Changing a nanobody against a core-binding domain

An asparagine sits on an exposed helix of this target, offering an amide that can both give and accept hydrogen bonds. Around it lie leucines and alanines, and farther off a cluster of lysines and arginines. The target is a core-binding (CB) domain-containing protein from Pseudomonadota, possibly just one domain of it, and the binder is a nanobody. All structures and binding effects here come from computation, with nothing measured.

The target sequence: MTLQHITQMFLQHCRYGKKLSEKTLAAYTIDLNDFLACLGSERALITCDRDAIRQFLTYLQDVKQLKASSIKRRVACVKAMFRWLEVEELADNPFHKMSIAIKTPHLLPKSLCAGSAET

The starting nanobody: QVQLQESGGGLVQPGGSLRLSCAASGSLSSDYVFGWYRQTPGNQRELVATISTNGLIVYADSLKGRFTISRENAENTVYLQMNSLKPEDTAIYYCKYEAETRNDDIADYWGQGTQVTVSS

Computed backbone of the complex, before any changes:
Amino acid sequence: MTLQHITQMFLQHCRYGKKLSEKTLAAYTIDLNDFLACLGSERALITCDRDAIRQFLTYLQDVKQLKASSIKRRVACVKAMFRWLEVEELADNPFHKMSIAIKTPHLLPKSLCAGSAET
Amino acid sequence: QVQLQESGGGLVQPGGSLRLSCAASGSLSSDYVFGWYRQTPGNQRELVATISTNGLIVYADSLKGRFTISRENAENTVYLQMNSLKPEDTAIYYCKYEAETRNDDIADYWGQGTQVTVSS
Repeated sequence: MTLQHITQMFLQHCRYGKKLSEKTLAAYTIDLNDFLACLGSERALITCDRDAIRQFLTYLQDVKQLKASSIKRRVACVKAMFRWLEVEELADNPFHKMSIAIKTPHLLPKSLCAGSAET
Repeated sequence: QVQLQESGGGLVQPGGSLRLSCAASGSLSSDYVFGWYRQTPGNQRELVATISTNGLIVYADSLKGRFTISRENAENTVYLQMNSLKPEDTAIYYCKYEAETRNDDIADYWGQGTQVTVSS
């Protein structure tokens, strides 16, 4: 069972099971597209552990250079997928006991060389 | 602004095939979702299929594998191959492009539609 298959199943569930709005479904699709781009569409689901999630966070920050709010949205989507996979008994949830810190710039920054603020 | 150019609609006999095309131009995102939707008189638009930048595909449950969505990234074009067409597939088919804005919102754009008529 590959990540591409699981993400398609999750989106199908979101559309027809949870009946999420078109905007939410589009956002989830973009978020999961980043997840597949990072980890590989053909990657086996069973290999998607906490190290894979850390790799995804690094990808969003370093390769995609996304702002904090965009990273939070991607993470929230992937968390929702793994909660659903856990309920369906298809995977363990790699987010259990995982602490995720997404850096946000200070409200009054002195220097932005290490982190950019966006509004 | 995004502009969508649809083509490939027309009249076809039951059991026939058509291939719809939708070409996007303008200020395109590197991350997007293309979709095909259809509308019959008196009904709301319904999903046919979507495809993401990286090939993540969703189909409407009701279409049972007769339709195939695909894309060509280099030309920002999405296709809908429709096989084994039935009279109930008669509709206006719309292309939709969705992309993330700077504020983490989703902007969407619609084509003008192309008529598909399946009639003996």

Numbering runs sequentially along each chain, with no antibody scheme. The asparagine is the target's N33. The nanobody's CDR1 and CDR2 loops meet around it, while CDR3 reaches toward the target's K67, R73 and R74. Each candidate is made from the reference, the best design so far, and compared with it.

What does N103D do in CDR3? Computed binding stays about the same. Both side chains only graze the target's K67, probably too loosely for a negative charge to matter. The starting design remains the reference.

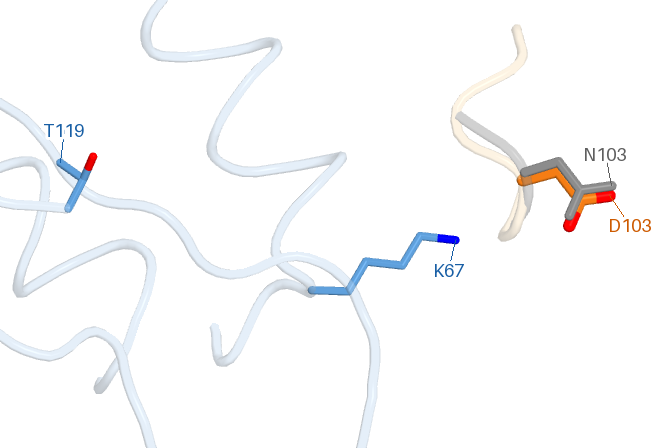
N103D beside the target's K67 and T119, with the old side chain gray, the new one orange and target residues blue. These views use one predicted model apiece and draw its polar contacts as dashes; the text follows the consensus of the predictions, so the two can differ.

How does A99V, also in CDR3, fare? It leaves computed binding essentially level and is not kept. Valine, like alanine, hardly reaches the target's I30, so its extra carbons add little. Elsewhere, the binder's D31 loses its hydrogen bond to the target's N33, at no evident cost.

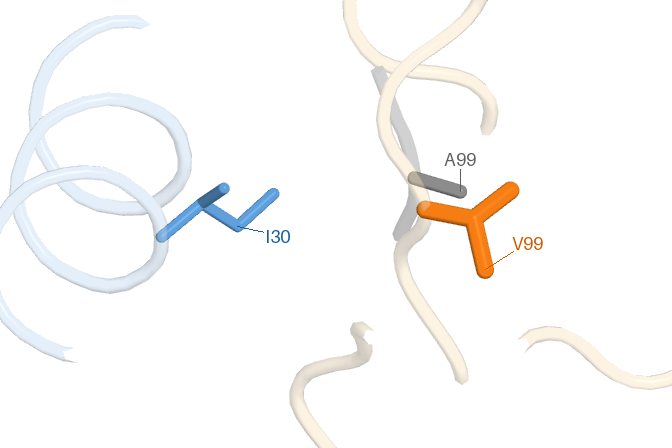
A99V near the target's I30.

What comes of N54V in CDR2? Computed binding goes up. The asparagine packs against the target's N33 and hydrogen bonds to it through the backbone. Valine keeps that arrangement and also reaches the target's L36 and A37, a nonpolar patch that likely suits it better than an amide. The binder's T53 also gains a hydrogen bond to N33, and its I106 settles against the target's K23. This candidate becomes the reference.

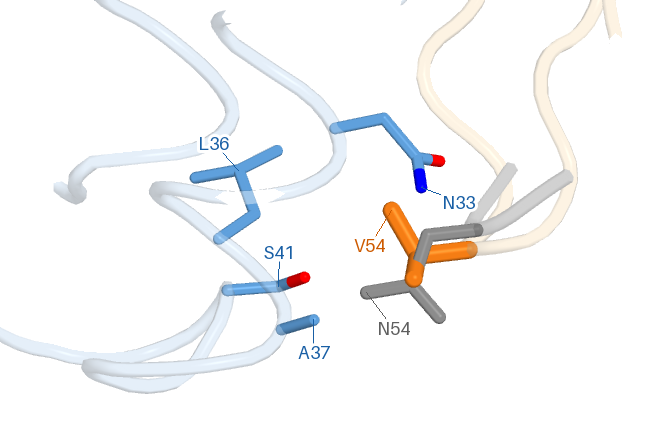
N54V with the target's N33, L36, A37 and S41.

And S52Q+I57L, both in CDR2? Together they send computed binding far down. The binder's S52 hydrogen bonds to the target's N33, whereas glutamine lies against N33 and T29 without that bond. Position 57 also loses its backbone hydrogen bond to the target's Q8. Either loss could matter, and this pair alone cannot separate them.

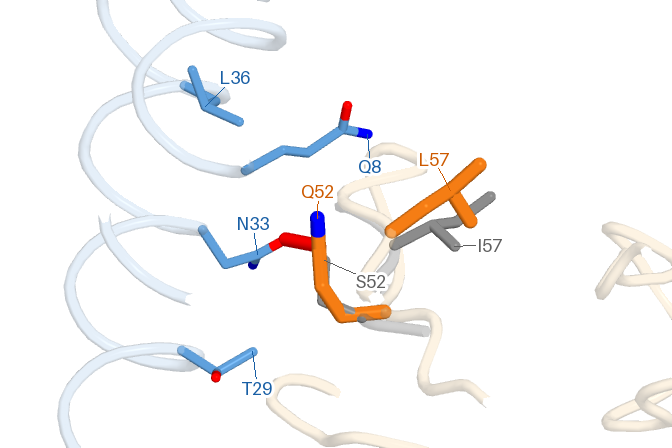
S52Q+I57L with the target's Q8, T29, N33 and L36.

What happens with S52D? Computed binding drops steeply. No reliable bound arrangement emerges, so there are no new contacts to read. Putting a charge where serine nestles against the target's N33 may be costly, but that is an inference.

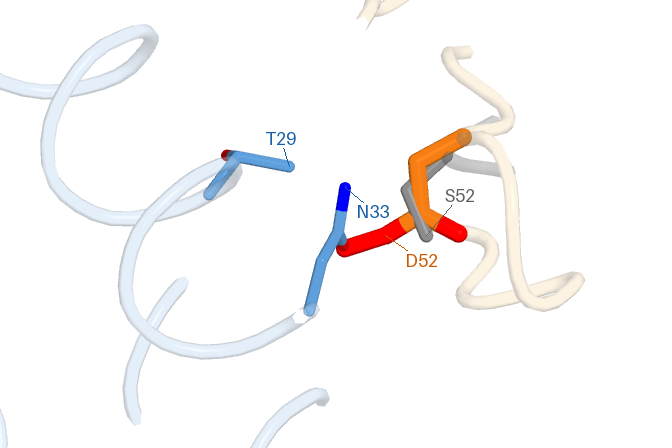
S52D near the target's T29 and N33.

How does CDR3 respond to I106L? Computed binding goes down a long way. Leucine keeps isoleucine's packing on the target's K23, A26 and A27, along with the backbone hydrogen bond to K23. Elsewhere, the binder's E98 gains a salt bridge to K23, and its framework Y37 loses a hydrogen bond to the target's E22. Moving the side chain's branch may shift its neighbors, though the contacts hardly explain so large a fall.

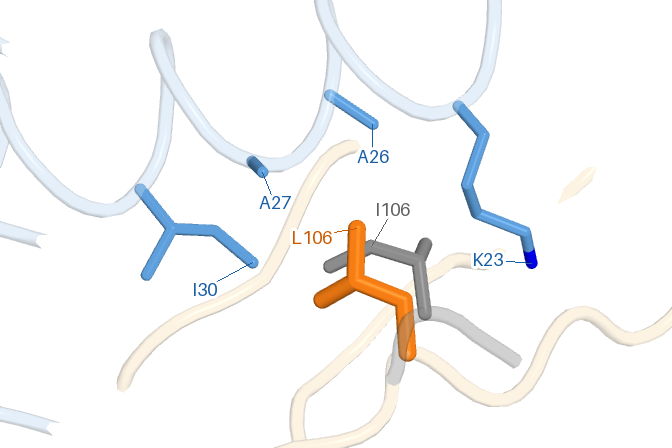
I106L against the target's K23, A26, A27 and I30.

What does S52Q do alone? It takes computed binding sharply down, so it needs no help from I57L to do so. This time glutamine does hydrogen bond to the target's N33, while also pressing on T29. A missing bond therefore cannot be the whole story. Both replacements tried here are larger than serine, which suggests that space is tight.

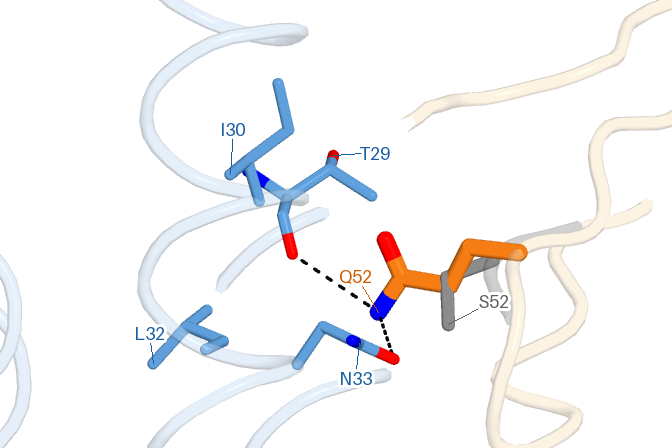
S52Q with the target's T29, I30, L32 and N33.

Where does E98I, in CDR3, leave things? Computed binding goes down. Isoleucine rests on the target's A26 just as glutamate does, but the binder's I106 loses its own contact with A26. The branched side chain may disturb the loop, or the acid may be useful near the target's K23.

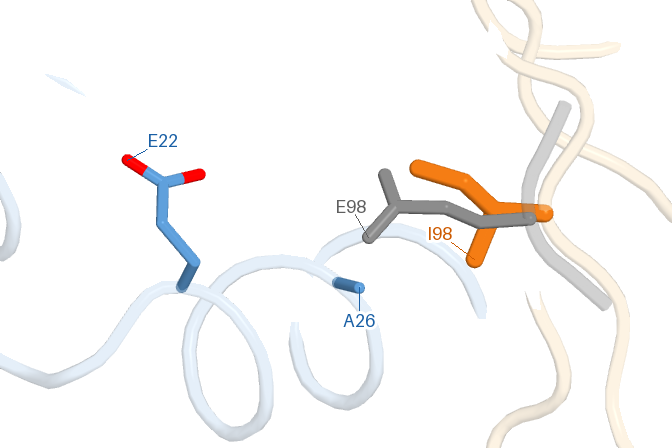
E98I beside the target's E22 and A26.

What about D104H, farther along CDR3? Computed binding barely moves. Aspartate hydrogen bonds to the target's S69 and S70, and through its backbone to R73. Histidine gives up S69, keeps the other bonds and leans on the target's K67. The exchange appears even, and the reference stands.

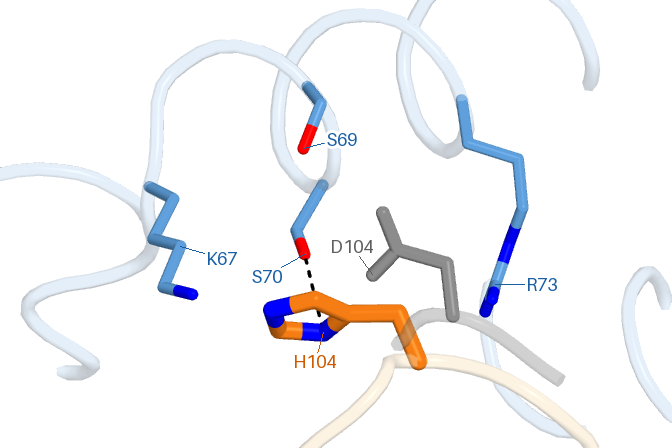
D104H with the target's K67, S69, S70 and R73.

How does the CDR3 pair E100D+I106L perform? Computed binding goes down, though less than with I106L alone. The shorter acid at 100 retains the salt bridges to the target's R73 and R74. Leucine trades the target's A27 for I30 and loses the backbone bond to K23, and the binder's Y37 again lets go of the target's E22. Given its earlier result, leucine is the likelier cause.

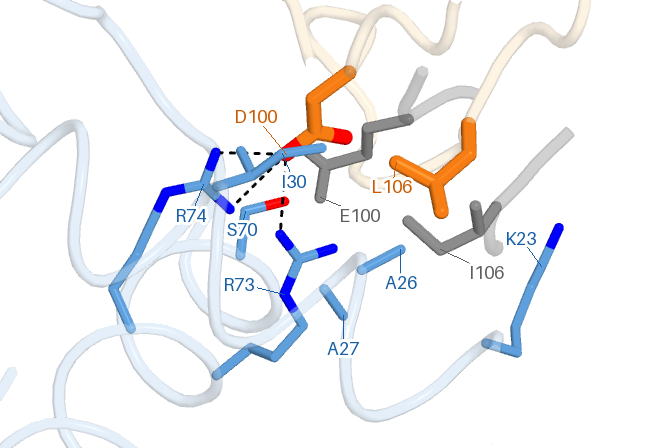
E100D+I106L with the target's K23, A26, A27, I30, S70, R73 and R74.

What is the effect of L56H in CDR2? The result is a large fall in computed binding. Leucine sits among the target's T7, Q8, L11, L32 and L36. Histidine touches all of these and adds hydrogen bonds to T7 and N33, but the binder's T53 and V54 lose their bonds to N33. A polar ring probably fits poorly among the leucines and unsettles the loop.

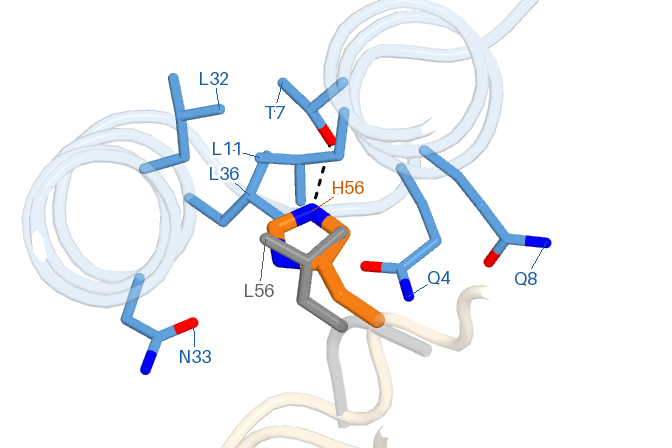
L56H with the target's Q4, T7, Q8, L11, L32, N33 and L36.

What does I57Y do next door? Down goes computed binding. The backbone hydrogen bond to the target's Q8 survives, tyrosine adds packing on Q8, and the binder's V58 now meets the target's R15. These apparent gains leave the decline unexplained.

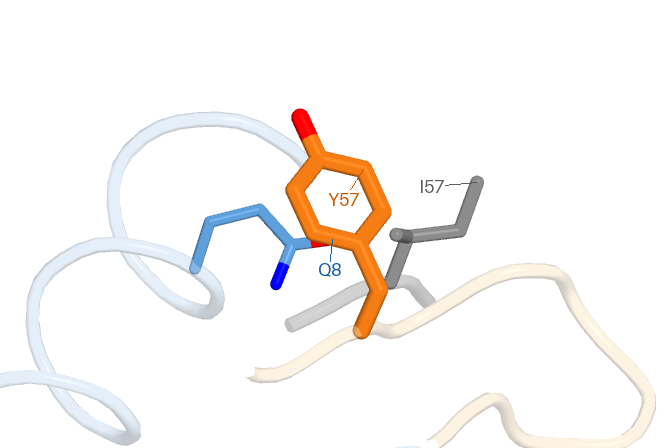
I57Y beside the target's Q8.

How does D104E compare in CDR3? Computed binding holds roughly steady, so the change is not adopted. The longer acid forms a salt bridge with the target's K67 and still bonds to S69 and S70, but the backbone bond to R73 disappears. Surface salt bridges compete with water, which may limit the benefit.

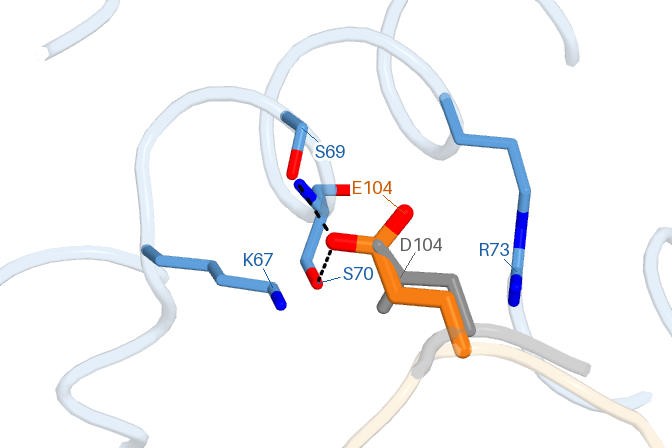
D104E with the target's K67, S69, S70 and R73.

What follows from E98K, a charge reversal in CDR3? Computed binding goes far down. Lysine still touches the target's A26, while the binder's I106 loses its packing on the target's K23. Repulsion from K23 is plausible, and would fit a positive charge faring worse here than neutral isoleucine.

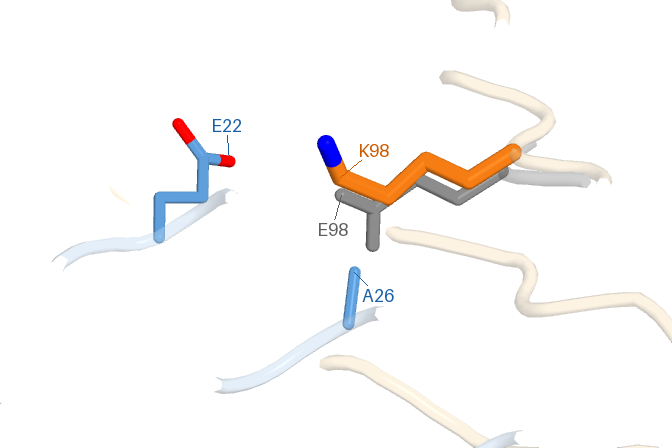
E98K near the target's E22 and A26.

And K96Y+D108Q, at opposite ends of CDR3? This pair brings computed binding down. In the reference, the binder's K96 only brushes the target's E22, but D108 forms a salt bridge with the target's K23. Both replacements merely skim the target's A26, and the binder's I106 shifts its packing from K23 to the target's I30. The lost bridge is a reasonable suspect, although neither change is tested alone.

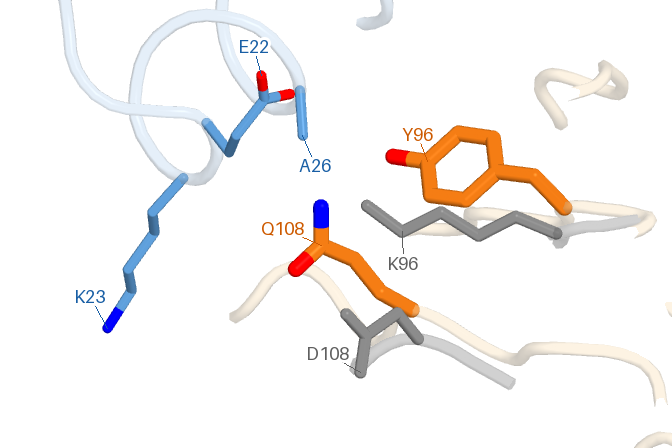
K96Y+D108Q with the target's E22, K23 and A26.

What if D104G removes that CDR3 side chain altogether? There is little difference in computed binding, and the reference is unchanged. The bonds to the target's S69 and S70 vanish, as does the packing of the binder's I106 on the target's K23 and A26. The backbone bond to the target's R73 remains. Despite its many contacts, the side chain at 104 seems dispensable.

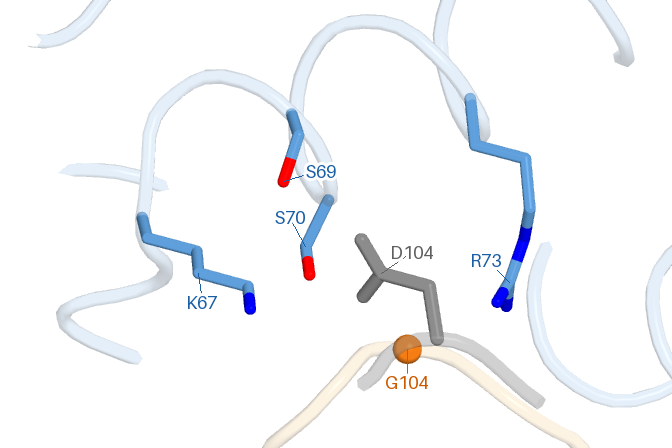
D104G with the target's K67, S69, S70 and R73.

What does D31N do in CDR1? It sends computed binding up. Aspartate has a salt bridge to the target's K64 but sits close to the like-charged D34. Asparagine gives up the bridge, bonds to D34, keeps a bond to the target's N33 and adds one to the backbone of its I30, packing on I30 and N33 as well. Turning repulsion into a hydrogen bond likely outweighs the loss. D31N joins N54V in the reference.

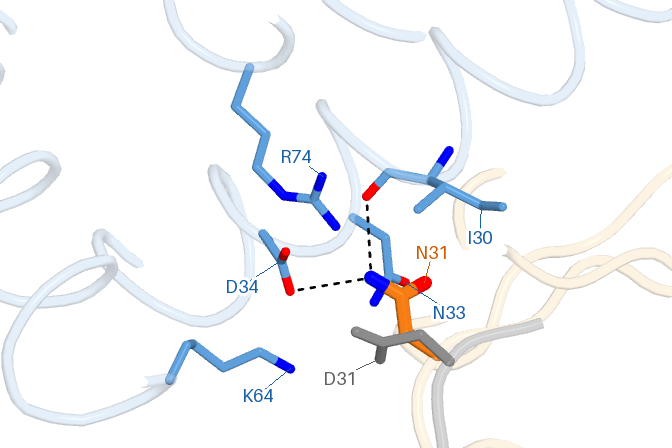
D31N with the target's I30, N33, D34, K64 and R74.

How do V33I+L56I, in CDR1 and CDR2, fare? Computed binding goes up, and both are carried forward. The binder's V33 packs only on the target's T29, whereas isoleucine also covers A26 and I30. At 56, isoleucine leaves the target's T7, Q8 and L11 and rests on L32, N33 and L36. The binder's E100 picks up the target's I30, while its E98 comes off A26. A snugger fit along this helix may explain the gain, but neither change can be credited separately.

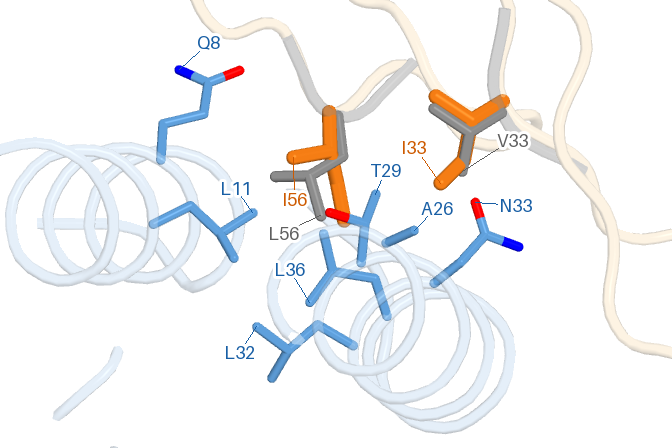
V33I+L56I with the target's Q8, L11, A26, T29, L32, N33 and L36.

What does D104E do on this new reference? Computed binding is about level. Glutamate bridges to the target's K67 and bonds to S69 and S70, this time keeping the backbone bond to R73. Even so there is no clear gain, and aspartate stays.

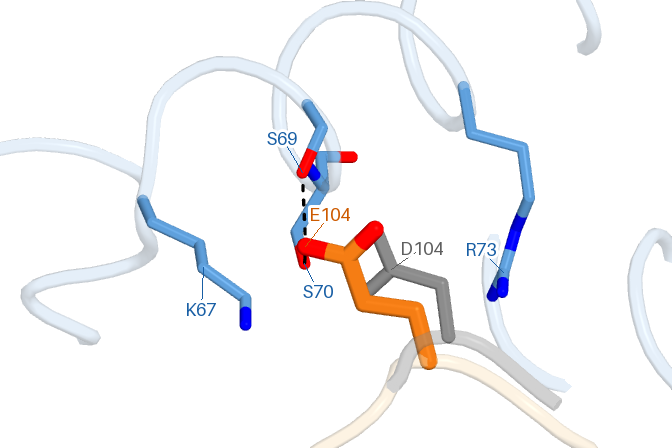
D104E on the updated reference, with the target's K67, S69, S70 and R73.

The best design overall carries D31N+V33I+N54V+L56I. Its computed binding is far above that of the start, and its modelled interface is confident.

The final sequence: QVQLQESGGGLVQPGGSLRLSCAASGSLSSNYIFGWYRQTPGNQRELVATISTVGIIVYADSLKGRFTISRENAENTVYLQMNSLKPEDTAIYYCKYEAETRNDDIADYWGQGTQVTVSS

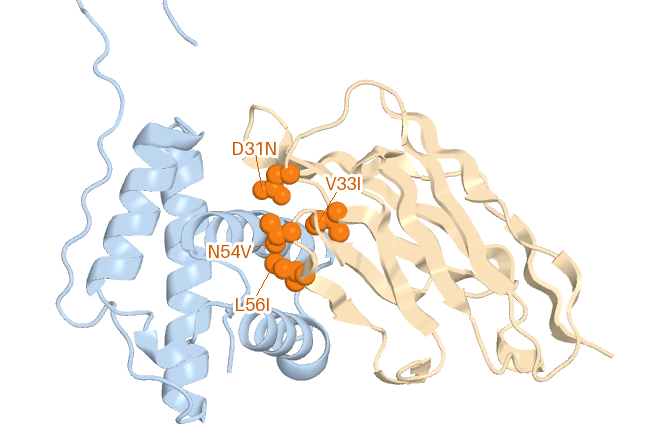
The whole final complex, with the target pale blue, the binder pale orange and the side chains that differ from the start as orange spheres.

The predictions favor a close fit around the target's N33. On the binder, that means a small serine at 52, a neutral amide at 31 beside the target's D34, and valine at 54 against its L36 and A37. Isoleucines at binder positions 33 and 56 are favored as a pair. In CDR3, the predictions prefer glutamate at 98 and isoleucine at 106, near the target's K23 and A26. An acid at 100 pairs with the target's R73 and R74 in the models, though its removal is untested.

The predictions argue against larger or charged residues at binder position 52, histidine at 56, tyrosine at 57, isoleucine or especially lysine at 98, leucine at 106, and K96Y+D108Q together. Positions 99, 103 and 104 tolerate the changes tried but gain nothing clear. This target appears to reward well-fitted nonpolar side chains and compatible charges around its central helix more than extra polar contacts at the edge.